Side-chain replacements in a minibinder against a CBS domain-containing protein

The target was a CBS domain-containing protein from Nostocales.

Target sequence, possibly a single domain: MSLTQDHMIKDFQLLAGTLSPAEALVELVTEYGVVLDEHSKPVALVTADDLEQAANQGISSLLDTKIGFPATIIVGCQVMQDLVKWEGFIDRYERIRGVIIIDDNGVFGILAITTVRNYLNTLKNRDYELRGDRSGAAGDSGLPGRHQSSKMVLKCGECGFVNELSYIDYKKLPNCKNPNKLHELKLT

Starting minibinder: SPSLEDVLREKGGKNIRAHRIYRLAKAPKSKEDFLELLRFLLSRIKDPDLRKLIRAMIEVVEAQ

The two are predicted to dock like this:
Amino acid sequence: MSLTQDHMIKDFQLLAGTLSPAEALVELVTEYGVVLDEHSKPVALVTADDLEQAANQGISSLLDTKIGFPATIIVGCQVMQDLVKWEGFIDRYERIRGVIIIDDNGVFGILAITTVRNYLNTLKNRDYELRGDRSGAAGDSGLPGRHQSSKMVLKCGECGFVNELSYIDYKKLPNCKNPNKLHELKLT
Amino acid sequence: SPSLEDVLREKGGKNIRAHRIYRLAKAPKSKEDFLELLRFLLSRIKDPDLRKLIRAMIEVVEAQ
């Protein structure tokens, strides 16, 4: 069984970023929602609890820089290879909601972060026993669509700007991509 | 007089959206802030059953 065949969540909602958190909370009937920016790109993976916390702050838009939604990882058709790239970050940073799987048509599915962590721990145990290569161990191949580079999406804890990162060095964080102020990206 | 819980039970039933509006009502906030939120939601939500629930909640809060 593969990670995507056993554990992928297909029952999710897309949430326009122009919605307020209160509106989104009322609209969300699935476990997960995917917040889309003004260009229909995913920028956050959220639950009802995430939306309720934002709504209690009186925020008018899901895209408001004051909202500190957990980080998310966006992966393409080679889900397992992409996840291995981020394993170090997944192990060390707690505020990750999960993984958004995309294909040529948009958001294809969701993996809960607990599912991802459990699966990666299973691969570590097999690696110790078999010295196997994790990149192919799960059999997660053949998802439809073109290969896309994976990215981590998170808001900077200093300024709220959405950063999309192709890698992260925990010993030297990159600068935040906010064009208005030169500063180091701040994790929350 | 009826409480917000009474309104939820009578008008919300098992509707997850109604329970989520009720959970927002239980959050610590001023009466004025809560009324502002309920009136905002009433202006945006089209579902007639949810609108009826929200109006009833506004009446309860205003009577307090």
């Amino acid at each position: 069984m593969s990670l995507t065949q056993d554990h992928m969540i297909k029952d999710f909602q897309l949430l326009a970023g122009t919605l307020s958190p209160a509106e989104a909370l009322v609209e969300l009937v699935t476990e997960y929602g995917v917040v889309l920016d003004e260009h229909s790109k995913p920028v956050a993976l959220v639950t009802a609890d995430d939306l309720e916390q934002a709504a209690n702050q009186g925020i008018s838009s899901l895209l408001d820089t004051k909202i500190g939604f957990p980080a998310t990882i966006i992966v393409g058709c080679q889900v397992m290879q992409d996840l291995v790239k981020w394993e170090g970050f997944i192990d060390r940073y707690e505020r990750i909601r999960g993984v958004i799987i995309i294909d040529d048509n948009g958001v294809f599915g969701i993996l809960a972060i607990t599912t991802v962590r459990n699966y990666l721990n299973t691969l570590k145990n097999r690696d110790y026993e078999l010295r196997g290569d994790r990149s192919g161990a799960a059999g997660d191949s053949g998802l439809p669509g073109r290969h896309q580079s994976s990215k981590m999406v998170l808001k900077c804890g200093e300024c709220g700007f959405v950063n999309e990162l192709s890698y992260i060095d925990y010993k030297k964080l990159p600068n935040c991509k906010n064009p208005n102020k030169l500063h180091e990206l701040k994790l929350t | 007089s009826p409480s917000l819980e009474d309104v939820l039970r009578e008008k919300g039933g098992k509707n997850i959206r109604a329970h989520r509006i009720y959970r927002l009502a239980k959050a610590p906030k001023s009466k004025e802030d809560f009324l502002e939120l309920l009136r905002f939601l009433l202006s945006r939500i089209k579902d007639p059953d949810l609108r009826k629930l929200i109006r009833a909640m506004i009446e309860v809060v205003e009577a307090q």

All structures and effects on binding were computed, so they are presumably sensible estimates, but none was measured.

Step 1, L24→Q + R44→M in the binder, was predicted to impair binding. L24, on helix 2, had rested against target L25 and E52, while R44, on helix 3, had formed a salt bridge with target E23. The variant could not be placed reliably on the target. Losing either the hydrophobic contact or the charge pair could have been responsible, and the starting sequence remained the working design.

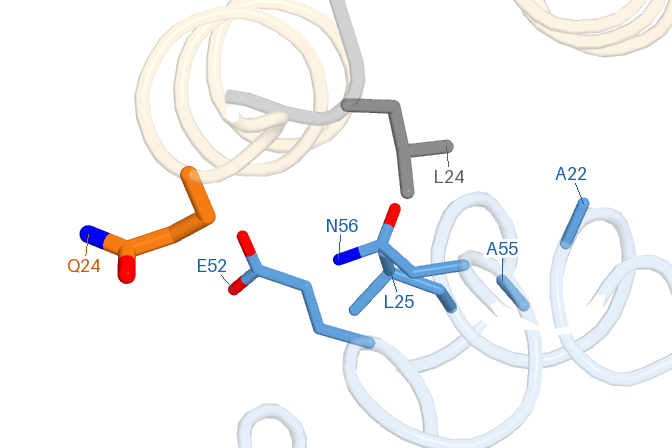
L24→Q overlaid on the earlier pose, with the old side chain gray, the new one orange and target residues, including L25 and E52, blue. Throughout, dashed lines are the polar contacts of just the one model drawn; some don't hold up in repeat predictions, and the text doesn't count them.

Step 2, R23→W + L24→I, was expected to hurt and was dropped. Binder R23 had paired with the acidic D49 and E52 of the target, and no dependable complex emerged for the variant. Tryptophan cannot supply that charge, and isoleucine branches closer to the backbone than leucine, so either might have fitted poorly.

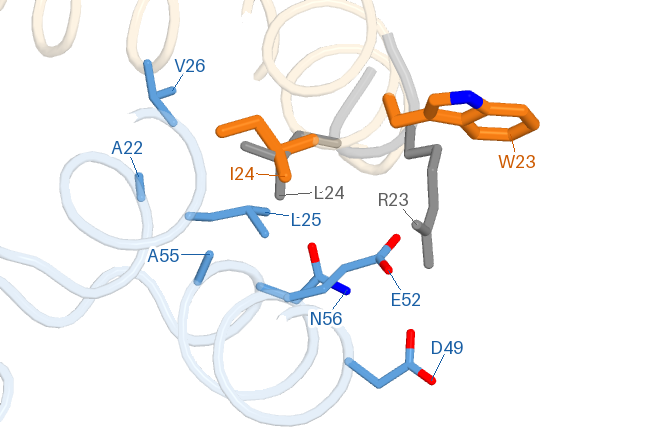
R23→W + L24→I beside target L25, D49 and E52.

In step 3, R23→Y + R44→I was expected to give a weaker binder and was set aside. It removed positive charges from both contacting helices, opposite target D49, E52 and E23. The binding position became uncertain, plausibly because neutral side chains could not sustain those salt bridges.

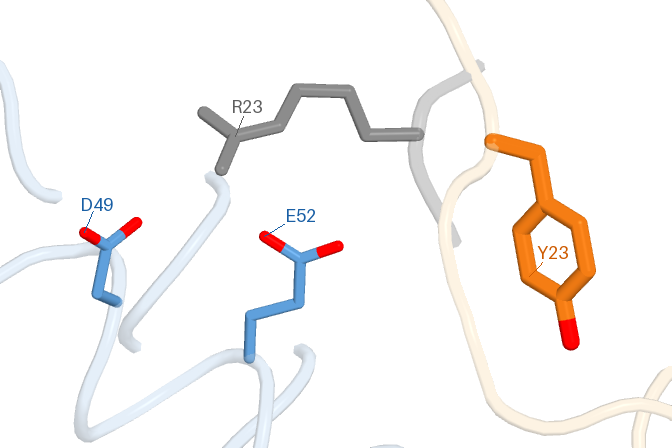
R23→Y on the earlier pose, with target D49 and E52.

Step 4 combined L24→F + L37→A + R44→L, which was predicted to be damaging and was not kept. Binder L37 had only grazed target A22, so the bulkier ring near target L25 or the missing charge near target E23 seemed likelier causes. No trustworthy arrangement was found in which to examine them.

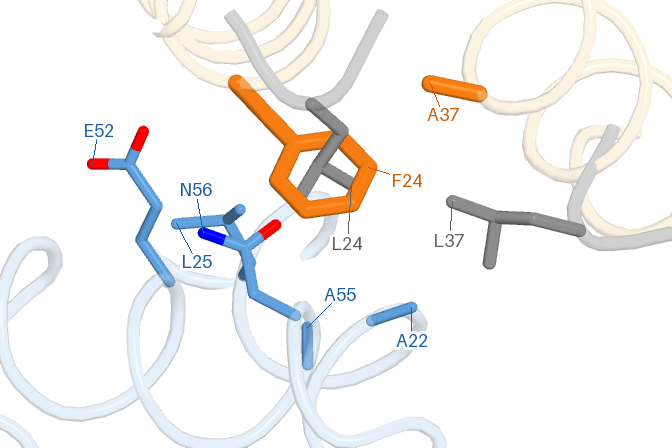
L24→F + L37→A near target A22, L25 and E52.

With R23→H + L24→W + R44→Y, step 5 was expected to hurt, leaving the working design unchanged. Histidine is shorter than arginine and mostly neutral, and tyrosine is uncharged, so neither was likely to preserve the salt bridges. Tryptophan may also have crowded target L25, although the new contacts could not be determined.

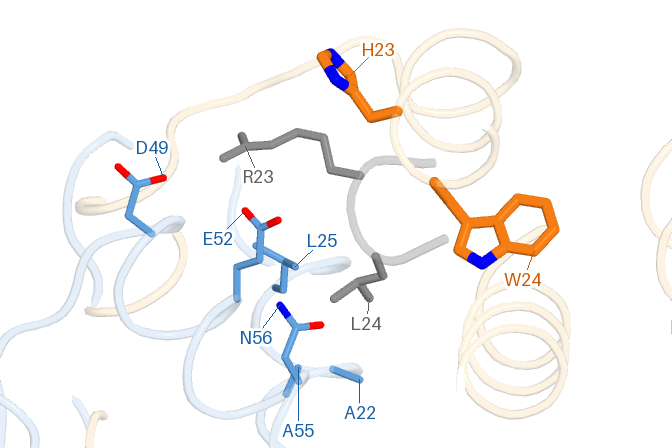
R23→H + L24→W on the earlier pose, near target L25, D49 and E52.

Step 6, R17→A + L37→F + R44→K, was predicted to impair binding and was discarded. Binder R17 had hydrogen-bonded to the backbone of target V26, lain against V26 and V29, and paired with E27, all beyond alanine's reach. Although lysine retained the charge at binder position 44, the variant had no convincing placement.

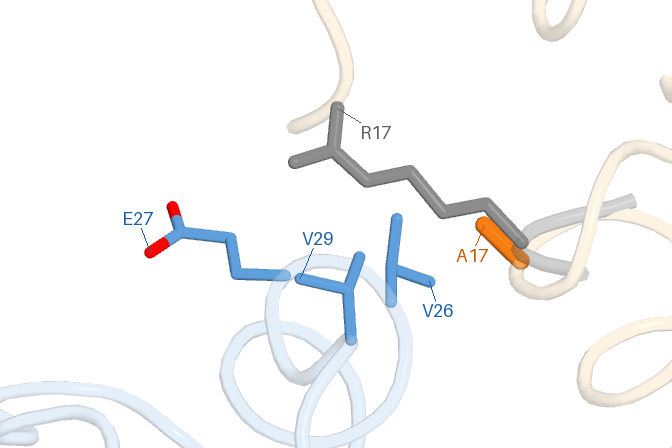
R17→A with target V26, E27 and V29.

In step 7, R20→Q + R44→Q was expected to yield a weaker binder and was also dropped. Binder R20 had touched target L25 and hydrogen-bonded to the backbone of L25 and L28. Glutamine can donate hydrogen bonds too, but its shorter reach and lack of charge may explain why no reliable complex was obtained.

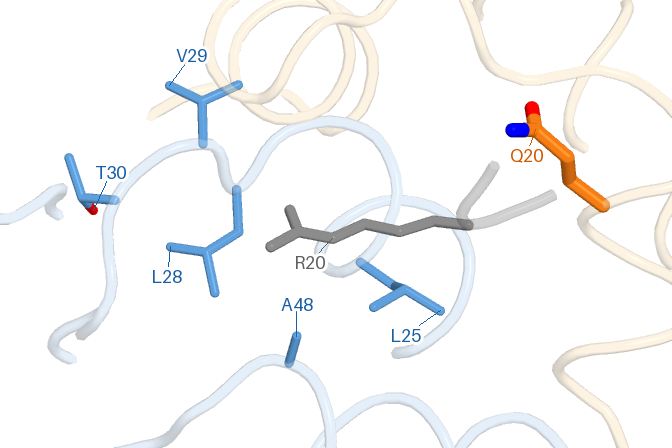
R20→Q on the earlier pose, near target L25 and L28.

Step 8 introduced I21→R + R23→I, which was predicted to be damaging and was rejected. It put a charge where binder I21 had met the hydrophobic target V26, and a hydrocarbon opposite target D49 and E52. Either mismatch could account for the uncertain binding position.

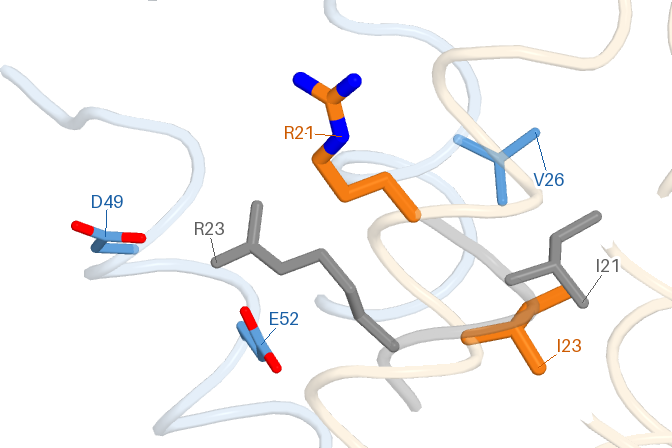
I21→R + R23→I on the earlier pose, with target V26, D49 and E52.

Step 9, R20→A + F40→Y + R44→K, was expected to hurt and was not adopted. Binder F40 had leaned on target S20 and E23, but without a credible complex, tyrosine's fit there could not be judged. Losing the hydrogen bonds from binder R20 to the target backbone might have been enough by itself.

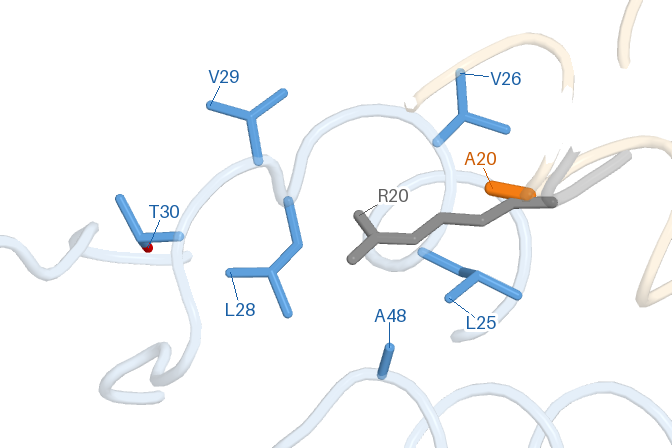
R20→A beside target L25, V26 and L28.

Step 10, N15→S + L35→I + F40→H, was predicted to improve binding. Histidine kept a ring against target E23 and added a hydrogen bond that phenylalanine could not make, while binder L41 also came against E23. Meanwhile, binder R23 lost its salt bridge to target D49, binder K29 its hydrogen bond to target N56, and binder I45 its contact with target V26. Binder positions 15 and 35 had no lasting target contact before or after, so histidine offered the most direct explanation, though its effect was not isolated. All three replacements entered the working design.

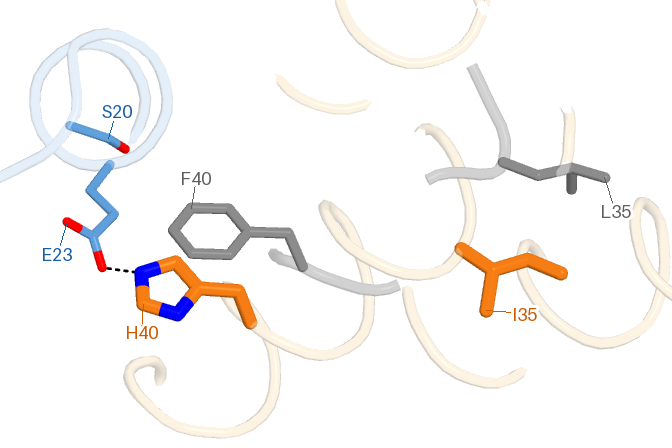
L35→I + F40→H with target S20 and E23.

In step 11, L24→P + A27→I + L41→T was predicted to be damaging and was left out. In the working design, L24 had touched target A22 and L25, L41 had met target E23 and V26, and A27 had just brushed target N56. Proline may have distorted helix 2, and threonine offered less hydrophobic surface, but the variant's placement was too uncertain to tell.

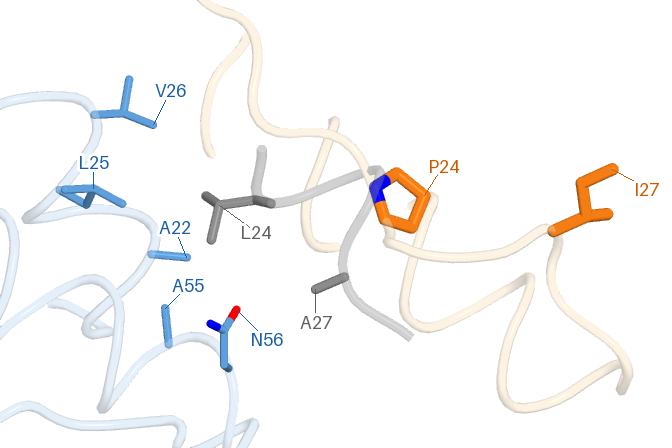
L24→P + A27→I on the earlier pose, near target A22, L25 and N56.

Step 12, S1→G + D33→E + M57→F, was expected to produce a much weaker binder and was discarded. None of these binder positions had made sustained contact with the target, yet no dependable complex was found. The contacts did not explain this result.

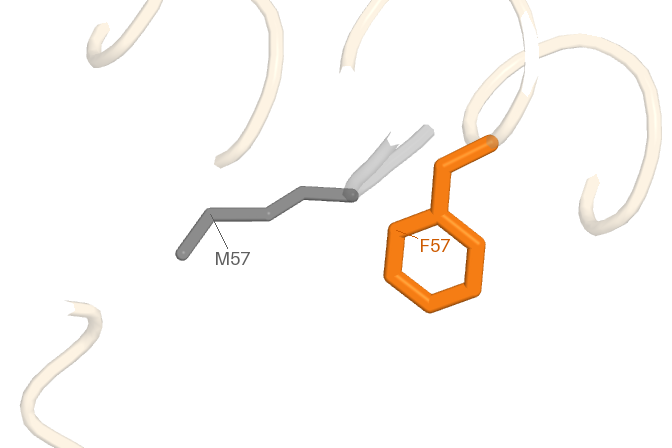
M57→F on the earlier pose, with no target residue close enough to draw.

Step 13, F34→A + R39→E, was predicted to be highly advantageous. Neither helix 3 position steadily touched the target before or after, but contacts shifted elsewhere. Binder R17 gained a hydrogen bond to the backbone of target E27, binder E36 settled against target I59, and binder H40 moved its hydrogen bond from target E23 to S20. Binder L41 lost contact with target E23 and V26. Removing a bulky ring, reversing a charge, or both may have adjusted how the helices met the target. The pair joined the working design.

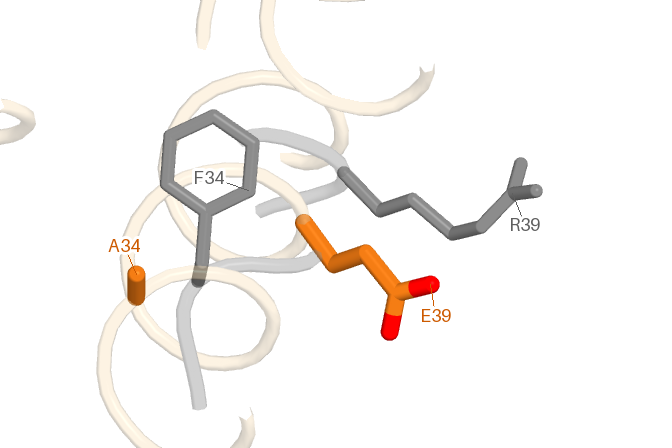
F34→A + R39→E, with no target residue near enough to show.

With R17→K + L50→I, step 14 was predicted to impair binding and was not retained. Lysine still lay against target V26 and formed a salt bridge with E27, but lacked arginine's hydrogen bonds to the backbone of both. Binder position 50 lost its faint touch on target V26, and binder H40 no longer met target I59. This suggested that charge alone could not stand in for arginine's branched, hydrogen-bonding tip, although the isoleucine may have contributed.

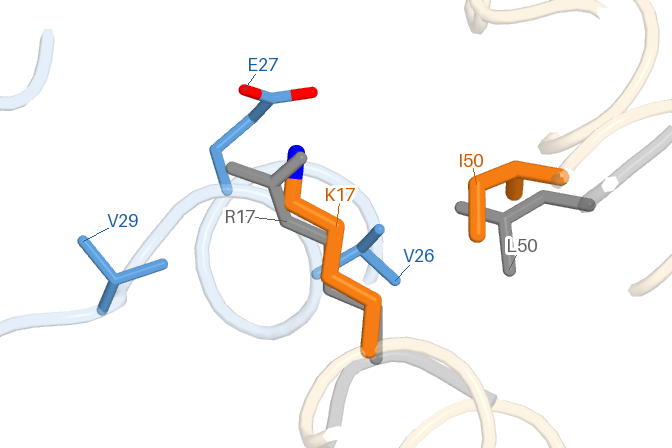
R17→K + L50→I with target V26, E27 and V29.

Step 15, R20→F + L24→Y, was expected to hurt greatly and was dropped. Phenylalanine could not reproduce the hydrogen bonds from binder R20 to the backbone of target L25 and L28. Tyrosine may have been too large for the place leucine had occupied among target A22, L25 and A55. No reliable arrangement was available to distinguish these explanations.

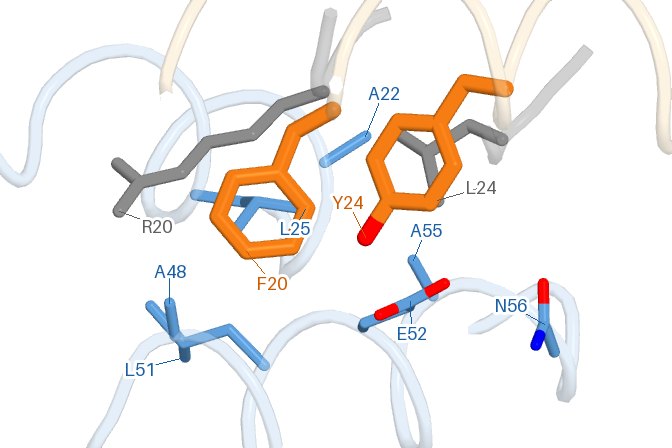
R20→F + L24→Y near target A22, L25 and A55.

In step 16, K29→G + H40→I was predicted to be severely damaging, so the working design stood. Binder H40 had contacted target S20, E23 and I59 and hydrogen-bonded to S20, whereas isoleucine scarcely reached E23. The links from binder R17 to the target E27 backbone and from binder E36 to target I59 also vanished, although binder L41 regained target E23 and V26. Losing the polar ring was a plausible cause, but glycine, which gave up a marginal contact with target N56, could also have loosened the binder's loop.

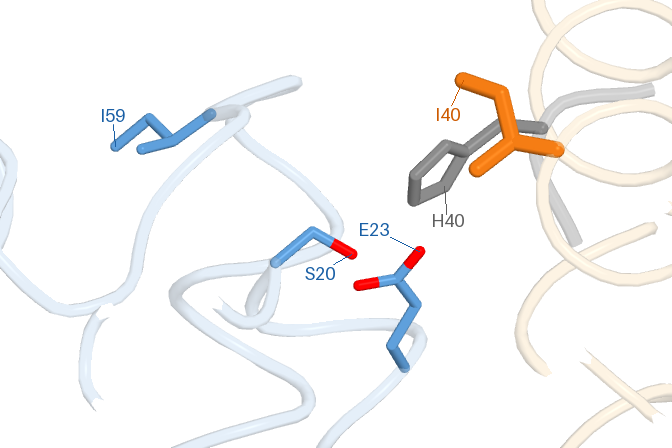
H40→I with target S20, E23 and I59.

The best design overall came from step 13 and carried N15→S + F34→A + L35→I + R39→E + F40→H. It was expected to be a much stronger binder than the starting sequence, and its interface was modelled with confidence.

Final minibinder: SPSLEDVLREKGGKSIRAHRIYRLAKAPKSKEDAIELLEHLLSRIKDPDLRKLIRAMIEVVEAQ

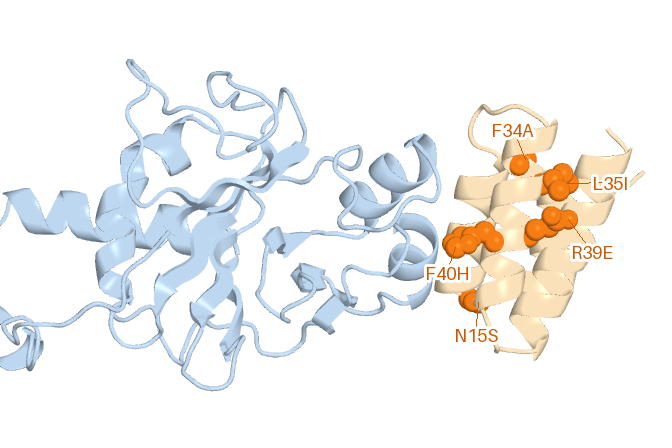
The whole final complex, with the target pale blue, the binder pale orange and side chains that differ from the start as orange spheres.

The predictions favored a binder that covered the target's hydrophobic A22, L25 and V26 with aliphatic side chains, supplied by I21, L24, L41 and I45. Around these, they favored arginines at binder positions 17 and 20 to hydrogen-bond to the target backbone from L25 to L28, and at 23 and 44 to pair with target E52 and E23. Histidine at binder position 40 provided a polar ring beside target S20, E23 and I59, with binder E36 also resting on I59. Alanine at binder position 34 together with glutamate at 39 was favored despite making no steady contact.

The predictions disfavored variants that gave up those arginines, even for lysine, or that put an aromatic, polar or differently shaped residue at binder position 24, a charge at 21 or isoleucine at 40. Because replacements always came in groups, these preferences for single positions remained inferences, and changes away from the interface could move predicted binding sharply in either direction.